A binder for this site on a bacterial nucleotidyltransferase domain-containing protein has to grip a surface made largely of loops, where charged side chains and exposed backbone lie beside small nonpolar patches. Polar groups that give up water on binding need new partners, and nonpolar ones need a close fit. Structures and binding effects here all come from computation, and none is measured.

Target: MAHGIQPGDIRYIINTLAKFPEVEKASIFGSRALGNFKKGSDIDLALHGDKVNFTTIAHVKDLLQEDSPMPYLFDVVDYTHCQSEELKNHIDQFGQTIYTK

Starting minibinder, 90 residues: PILLPKRISLAADDLADYRELMDGAQRLNAEHGGSVPYEDLVAFYEANVVGFDAADREIVAAVDKNKKGRLSKKEAHRAFRRLLRRARSQ

Here is the predicted structure of the unmutated complex.
Amino acid sequence: MAHGIQPGDIRYIINTLAKFPEVEKASIFGSRALGNFKKGSDIDLALHGDKVNFTTIAHVKDLLQEDSPMPYLFDVVDYTHCQSEELKNHIDQFGQTIYTK
Amino acid sequence: PILLPKRISLAADDLADYRELMDGAQRLNAEHGGSVPYEDLVAFYEANVVGFDAADREIVAAVDKNKKGRLSKKEAHRAFRRLLRRARSQ
């Protein structure tokens, strides 16, 4: 609940992620994980999984942002193959897991 | 045009207001069989969004890249998100 996303919206996100067997785990990061968000702030979502790829990221973002009733902008990133140590460290330290396969 | 209970400021980051705008735009799209005329969507935003201006009109127009004069449901959602992104950058 620290991320400020309503339970119904969380369930929608989880149900969407469950359609992708390559996604092993997902975490909220960014302002919502740090607690300095507004209710309409972007949702920063990190996907974990050895088989997550650019197609996975693009499809998840499309389903959550373009094909859903939710009003959020989403930033979806591939944690497992991310080359930014700063981003990985942020997600490791502050990320809030919302989904495990 | 569809009139919401109040005019909405996109810069206020009010989630309930965003949902009302999206629901209103979806109702407008459904009234036109899934393809809303550009002018009708602009009129909807002009009536319901505080400070909707010429730059915002251009954002809606730019979503219709093939210049069909009409926006699909996905194109209307993209227009909303671009308007939102501009409002937040101010």

Each design is compared with its parent, the best sequence up to that point. Residues belong to the binder unless marked as the target's.

## Design 1: R81K/R88K

Both arginines lie on helix 4 of the starting sequence, which has no reliable docked structure to show their contacts. Our calculations indicate that R81K/R88K strongly favors complex formation, and this design becomes the parent.

K81 hydrogen-bonds to the backbone of target Q65, S68 and M70 and rests against target P71. K88 bonds to the backbone of target G40 and forms a salt bridge with target D42. Lysine's compact ammonium group probably fits among backbone carbonyls better than arginine's broad guanidinium, though the pair does not reveal each mutation's share.

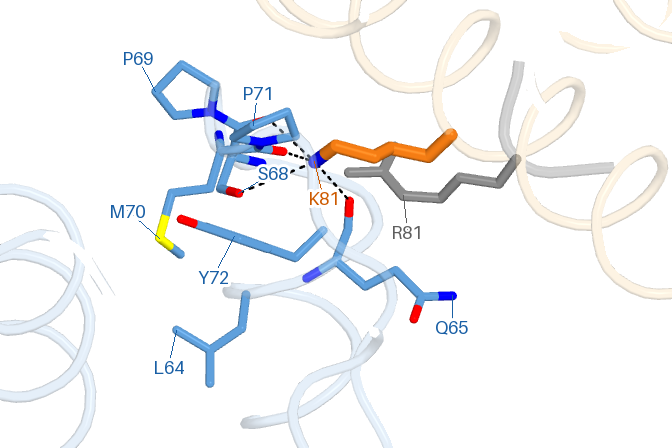
R81K beside target Q65, S68, M70 and P71, with the old side chain in gray, the new one in orange and target residues in blue. Each close-up shows one of several predicted models, with close polar atoms joined by dashes; a bond that most other predictions lack is treated as absent in the text.

## Design 2: Y18V/M22F/K81R

On helix 1, Y18 touches target P71 and M22 covers target P69 and P71, while K81 bonds to the target backbone. With these mutations, the binder is predicted to bind much worse.

V18 and F22 still reach the prolines. R81, however, gives up the backbone bonds and turns toward target Q65, E66 and L73. Its salt bridge with target E66 may be a poor substitute, but the other mutations could also contribute.

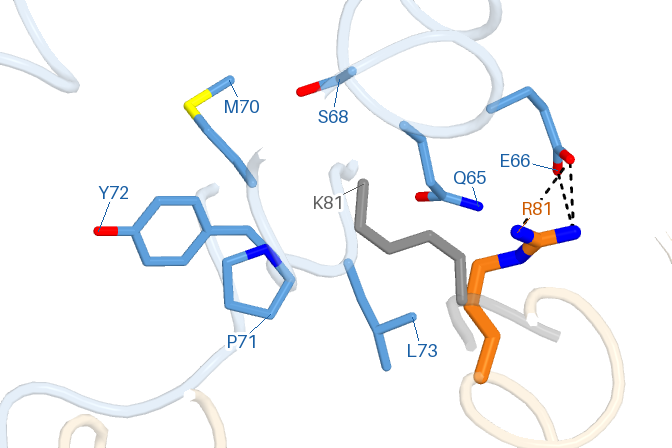
K81R with target Q65, E66, S68, M70 and L73.

## Design 3: L15R/K81I/K88R

L15, on helix 1, nestles among target Q6, K39, P71 and Y72, and both lysines bond to the target backbone. Against this variant, the parent is expected to be by far the better binder.

No dependable complex emerges. Isoleucine cannot donate side-chain hydrogen bonds, and R15 would bring positive charge near target K39, so several causes are plausible.

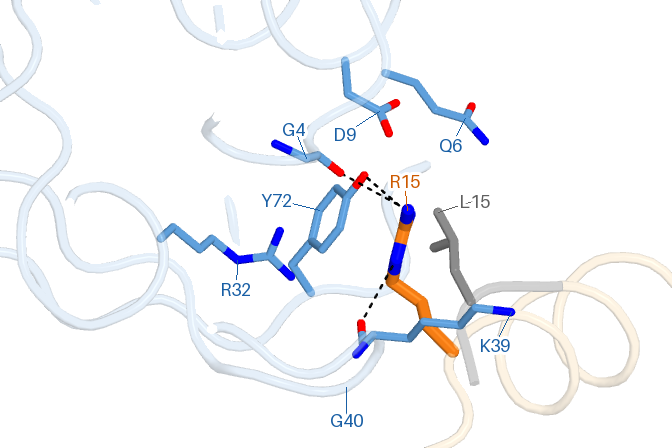
L15R with target Q6, D9, K39 and Y72.

## Design 4: L84A/R85Q/K88R

L84 and R85 on helix 4 lie against target L73, R85 also pairs with target E66, and K88 holds target G40 and D42. L84A/R85Q/K88R weakens predicted binding.

A84 only grazes target L73, and Q85 keeps the packing without the salt bridge. R88 retains the lysine's partners and adds target S41 and L73. Elsewhere, contacts shift, and R78 loses target D67. Thinner nonpolar cover on target L73 may be part of the cost.

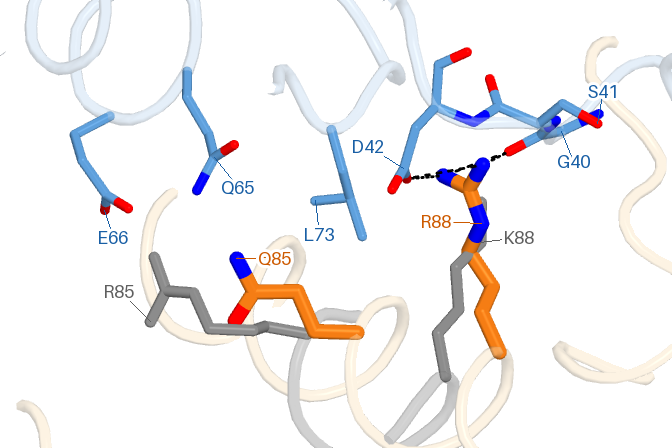
K88R and R85Q with target G40, D42, E66 and L73.

## Design 5: M22D/H77V

M22 and helix 4's H77 both contact target P69, with M22 extending to target P71. The calculations indicate that M22D/H77V strongly disfavors the complex.

The binder no longer settles into a credible position. Aspartate is probably costly to bury against proline rings, and valine may be too short to replace histidine. The two effects cannot be separated.

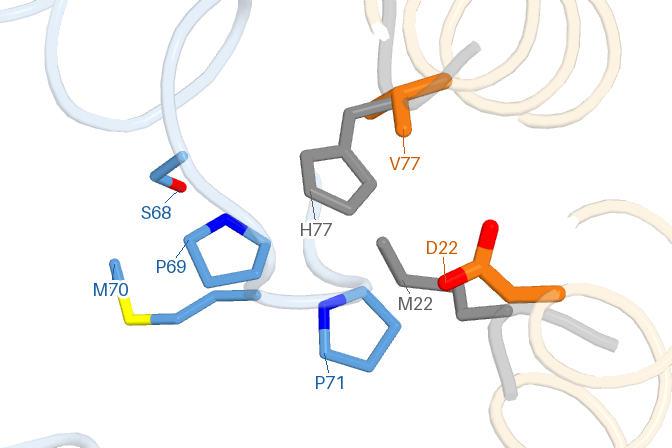
M22D and H77V with target P69, M70 and P71.

## Design 6: M22Y

Here only M22, which spans target P69 and P71, changes. If M22Y is made, the binder is expected to bind much worse.

This mutation alone leaves the docking uncertain. Aromatic rings often pack well on proline, but this spot seems to need methionine's slim, flexible, nonpolar chain.

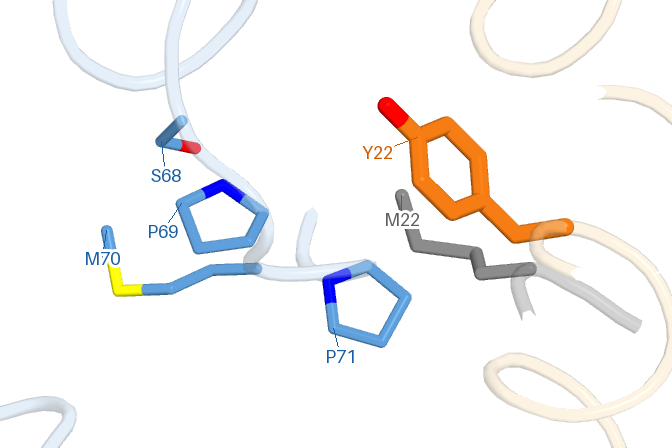
M22Y with target S68, P69, M70 and P71.

## Design 7: L15K/M22S/K81Y

L15, M22 and K81 all meet target P71 in the parent, and K81 also bonds to the nearby backbone. The parent is predicted to outperform this variant by a wide margin.

No reliable placement is found. The mutations put a charge at one nonpolar contact, shorten another and remove the ammonium group, and any of these could explain the result.

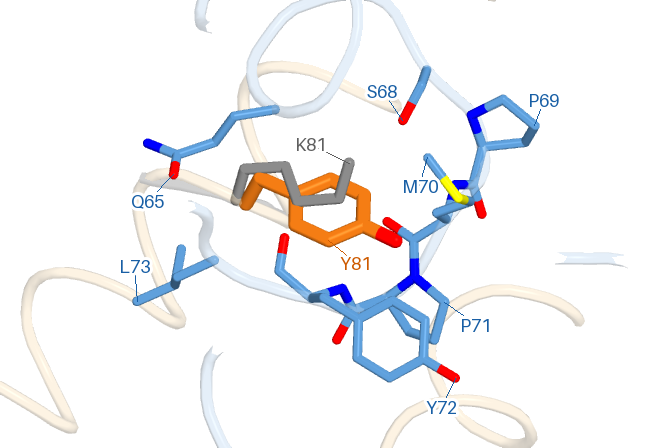
K81Y, laid onto the parent's pose, with target Q65, S68, M70 and P71.

## Design 8: F80L/L84I

On helix 4, F80 packs against target P71 and L84 against target L73. F80L/L84I lowers the computed binding strength.

I84 still meets target L73, but L80 has no persistent target contact. L15 also loses target Q6, while K74 gains a salt bridge with target D67. The shorter reach at position 80 is a likely cause, although isoleucine's branching may matter too.

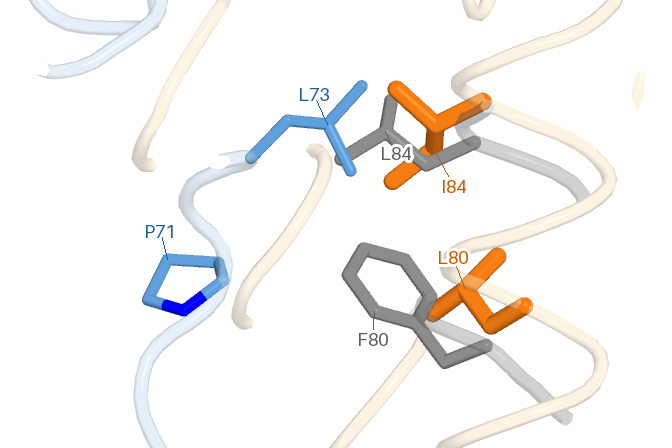
L84I and F80L with target P71 and L73.

## Design 9: L15F/Y18L/K88R

L15 and Y18 flank target P71, and K88 links target G40 and D42. Our calculations show this combination strongly disfavoring the complex.

The model yields no trustworthy interface. The mutations look chemically conservative, which suggests that shape matters at one or more of these positions.

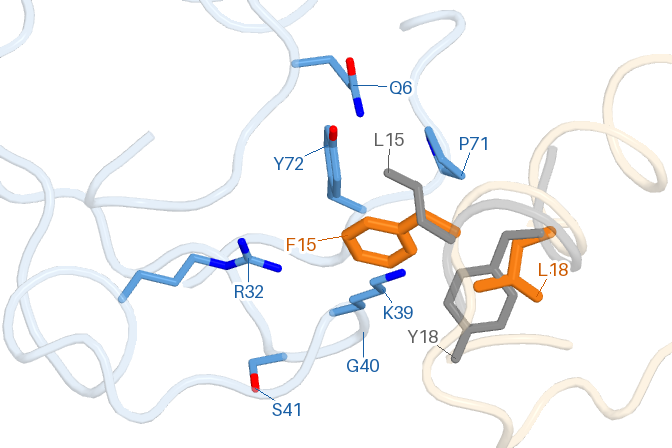
L15F and Y18L with target Q6, K39, P71 and Y72.

## Design 10: R85N/K88N

R85 and K88 form salt bridges with target E66 and D42, respectively. With asparagine at both positions, binding is predicted to be much worse.

A convincing complex again fails to form. Asparagine is neutral and short, so it probably cannot replace either the charge pairing or R85's packing on target L73.

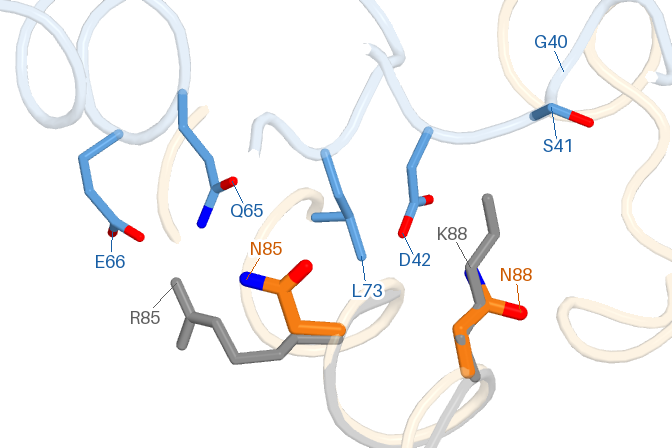
K88N and R85N, laid onto the parent's pose, with target G40, D42, E66 and L73.

## Design 11: L15P

L15 sits near the start of helix 1, against target Q6, K39, P71 and Y72. If it becomes proline, the parent is expected to remain the better binder.

P15 touches target K39, G40 and P71 but misses target Q6 and Y72. R19 loses its hydrogen bond to target Q6, and H77 and R78 lose target P69 and D67, although K81 gains contacts. Proline seems to fill the site incompletely and shift the binder.

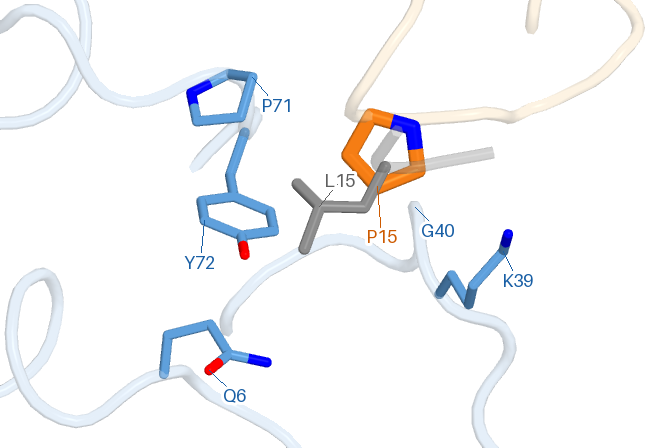
L15P with target Q6, K39, G40, P71 and Y72.

## Design 12: K73L

The binder's K73, on helix 4, makes no lasting contact with the target. K73L improves predicted binding and is carried forward in the new parent.

The leucine also stays clear of the target, so contacts do not explain the gain. It may help the binder's own packing.

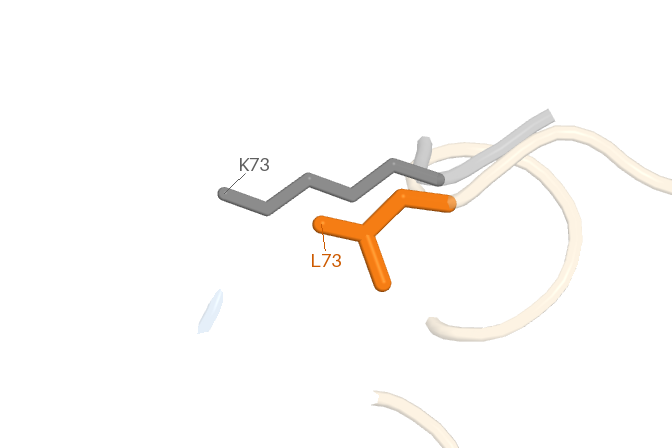
K73L, with no target residue near enough to be drawn.

## Design 13: A16E/Q26R/R85K

A16 and Q26 on helix 1 have no regular target partners, whereas R85 meets target E66 and L73. The calculations indicate that A16E/Q26R/R85K favors complex formation, and all three mutations pass into the parent.

E16 and R26 remain off the interface, and K85 packs on target L73 without the salt bridge. That bridge from position 85 thus appears dispensable, but the contacts leave the source of the gain unclear.

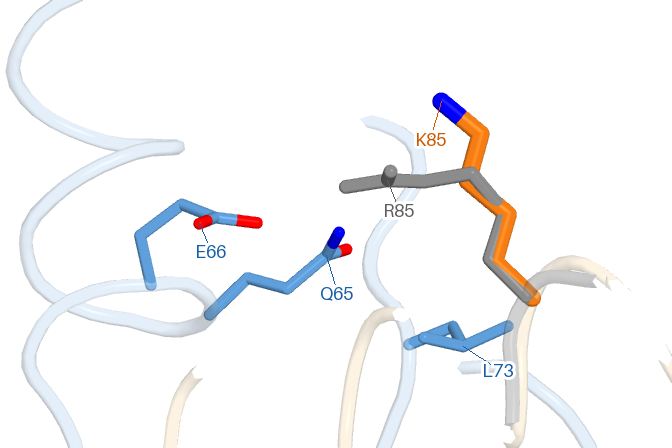
R85K with target Q65, E66 and L73.

## Design 14: I2L/L15F

I2 lies in a loop without steady target contact, and L15 still occupies its site by target Q6, K39, P71 and Y72. With I2L/L15F, the binder is expected to bind far worse.

L2 stays off the interface and F15 keeps the leucine's neighbors, but R19 loses its bond to target Q6. The ring may crowd the site, though an indirect effect of I2L cannot be excluded.

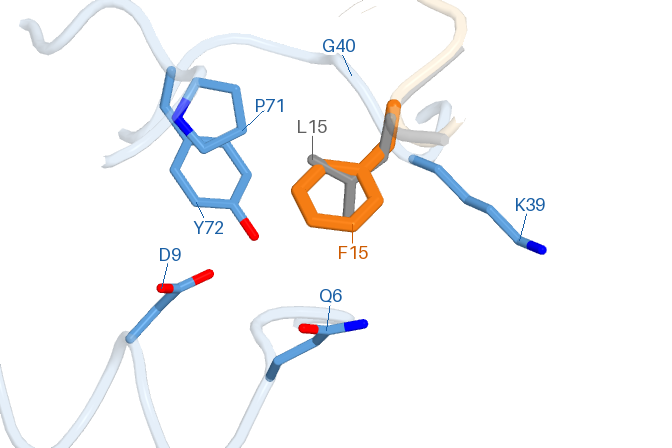
L15F with target Q6, K39, P71 and Y72.

## Design 15: L15F/M22F/K68N

L15 and M22 both meet target P71, with M22 also covering target P69 and M70. K68 is a loop residue off the interface. The parent is computed to be much the better binder.

The variant has no well-defined binding mode. Two rigid rings may be too bulky around target P71, consistent with the other aromatic replacements at these positions. The role of K68N is unknown.

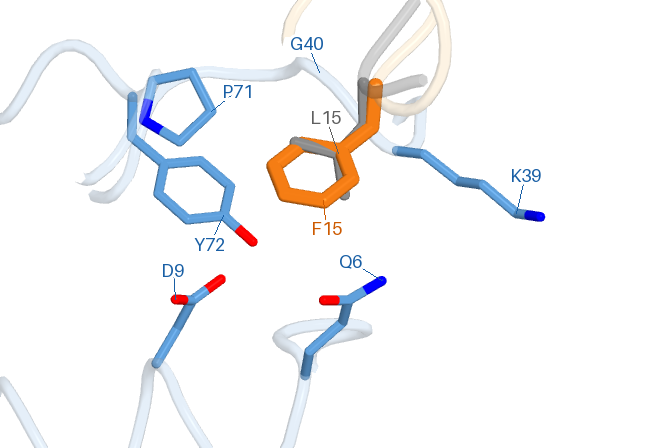
L15F with target Q6, D9, K39, P71 and Y72.

## Design 16: L15F/Y18R/N29H

L15 fills its usual site, Y18 rests on target G40 in this parent, and N29 on helix 1 has no stable target partner. L15F/Y18R/N29H greatly weakens predicted binding.

R18 gains hydrogen bonds to the backbone of target G40 and P71, and H29 stays away from the target. F15 misses target Q6, however, and D13 loses target K38 and G40, including a backbone-to-backbone bond. The new residues may displace the D13 loop at a cost that R18 cannot repay.

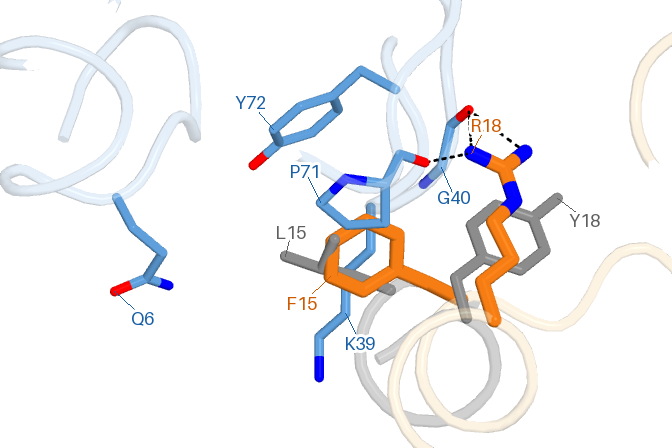
L15F and Y18R with target Q6, K39, G40, P71 and Y72.

## Design 17: A12G/D13G/R78I

In the loop before helix 1, A12 brushes target K38, while D13 lies along target K38, G40 and S41 and bonds to target G40 through its backbone. R78 on helix 4 pairs with target D67. Our calculations indicate that these mutations strongly disfavor the complex.

G12 loses contact, G13 only skims target G40, and I78 hardly reaches target E66. K74 takes up target D67, but Y18 and F80 lose their target packing. Adjacent glycines probably loosen the loop, and losing R78 may add to the damage.

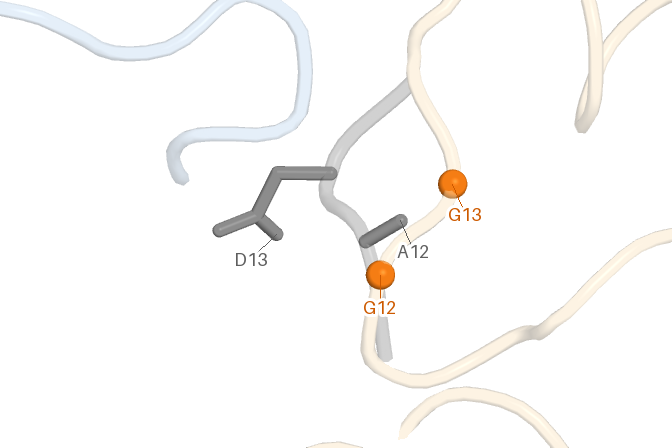
D13G and A12G, with the parent laid onto the new pose and no target residue near enough to be drawn.

## Design 18: K88R

K88, which bonds to the backbone of target G40 and pairs with target D42, is changed on its own. With arginine there, the binder is predicted to bind much worse.

R88 keeps both interactions, but D13 and Y18 lose their packing on target G40, with Y18 moving to target P71. R78 gains a salt bridge with target E66. The larger head group plausibly disturbs the fit around the glycine. This suggests that K88R contributes to the losses in designs 3, 4 and 9, and that its reverse helps design 1.

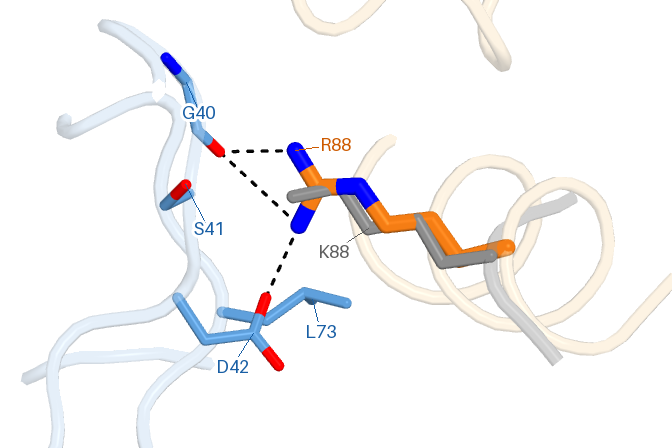
K88R with target G40, S41, D42 and L73.

## What this target wants from a binder

The best sequence is design 13, which carries A16E/Q26R/K73L/R81K/R85K/R88K. It has a confidently modelled interface and is predicted to bind far better than the start.

Final sequence: PILLPKRISLAADDLEDYRELMDGARRLNAEHGGSVPYEDLVAFYEANVVGFDAADREIVAAVDKNKKGRLSLKEAHRAFKRLLKRAKSQ

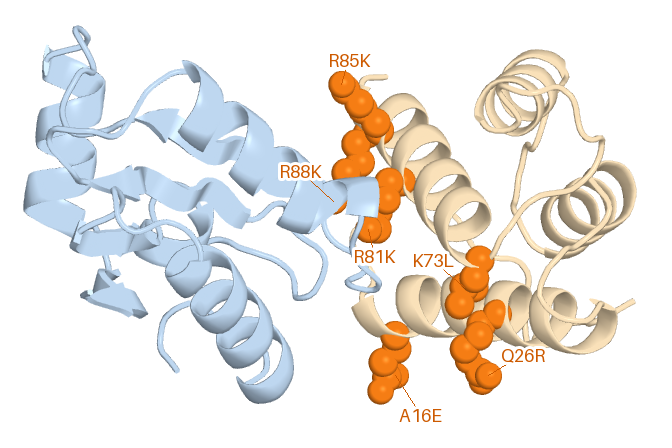
The whole final complex, with the target in pale blue, the binder in pale orange and side chains that differ from the start as orange spheres.

The predictions favor lysine at two anchors on helix 4: K81 against the backbone of target Q65, S68 and M70, and K88 at target G40 and D42. The evidence is cleanest for K88, since position 81 only changes alongside others.

They also favor closely fitted nonpolar side chains around target P69, P71 and L73. Helix 1 supplies L15 and M22, and helix 4 supplies F80 and L84, with H77 and the aliphatic stem of K85 alongside. D13 and Y18 hold target G40. At the rim, R19, R78 and R82 pair with target D9, D67 and E66, respectively, though none is tested alone. Changes away from the interface, such as K73L, can also help.

The predictions argue against arginine at either anchor, aromatic or polar residues at 15 and 22, proline at 15, smaller side chains at 80 and 84, and glycines at 12 and 13, though most of these are seen only in combination. Here, keeping the charge or adding a contact does not guarantee a good fit.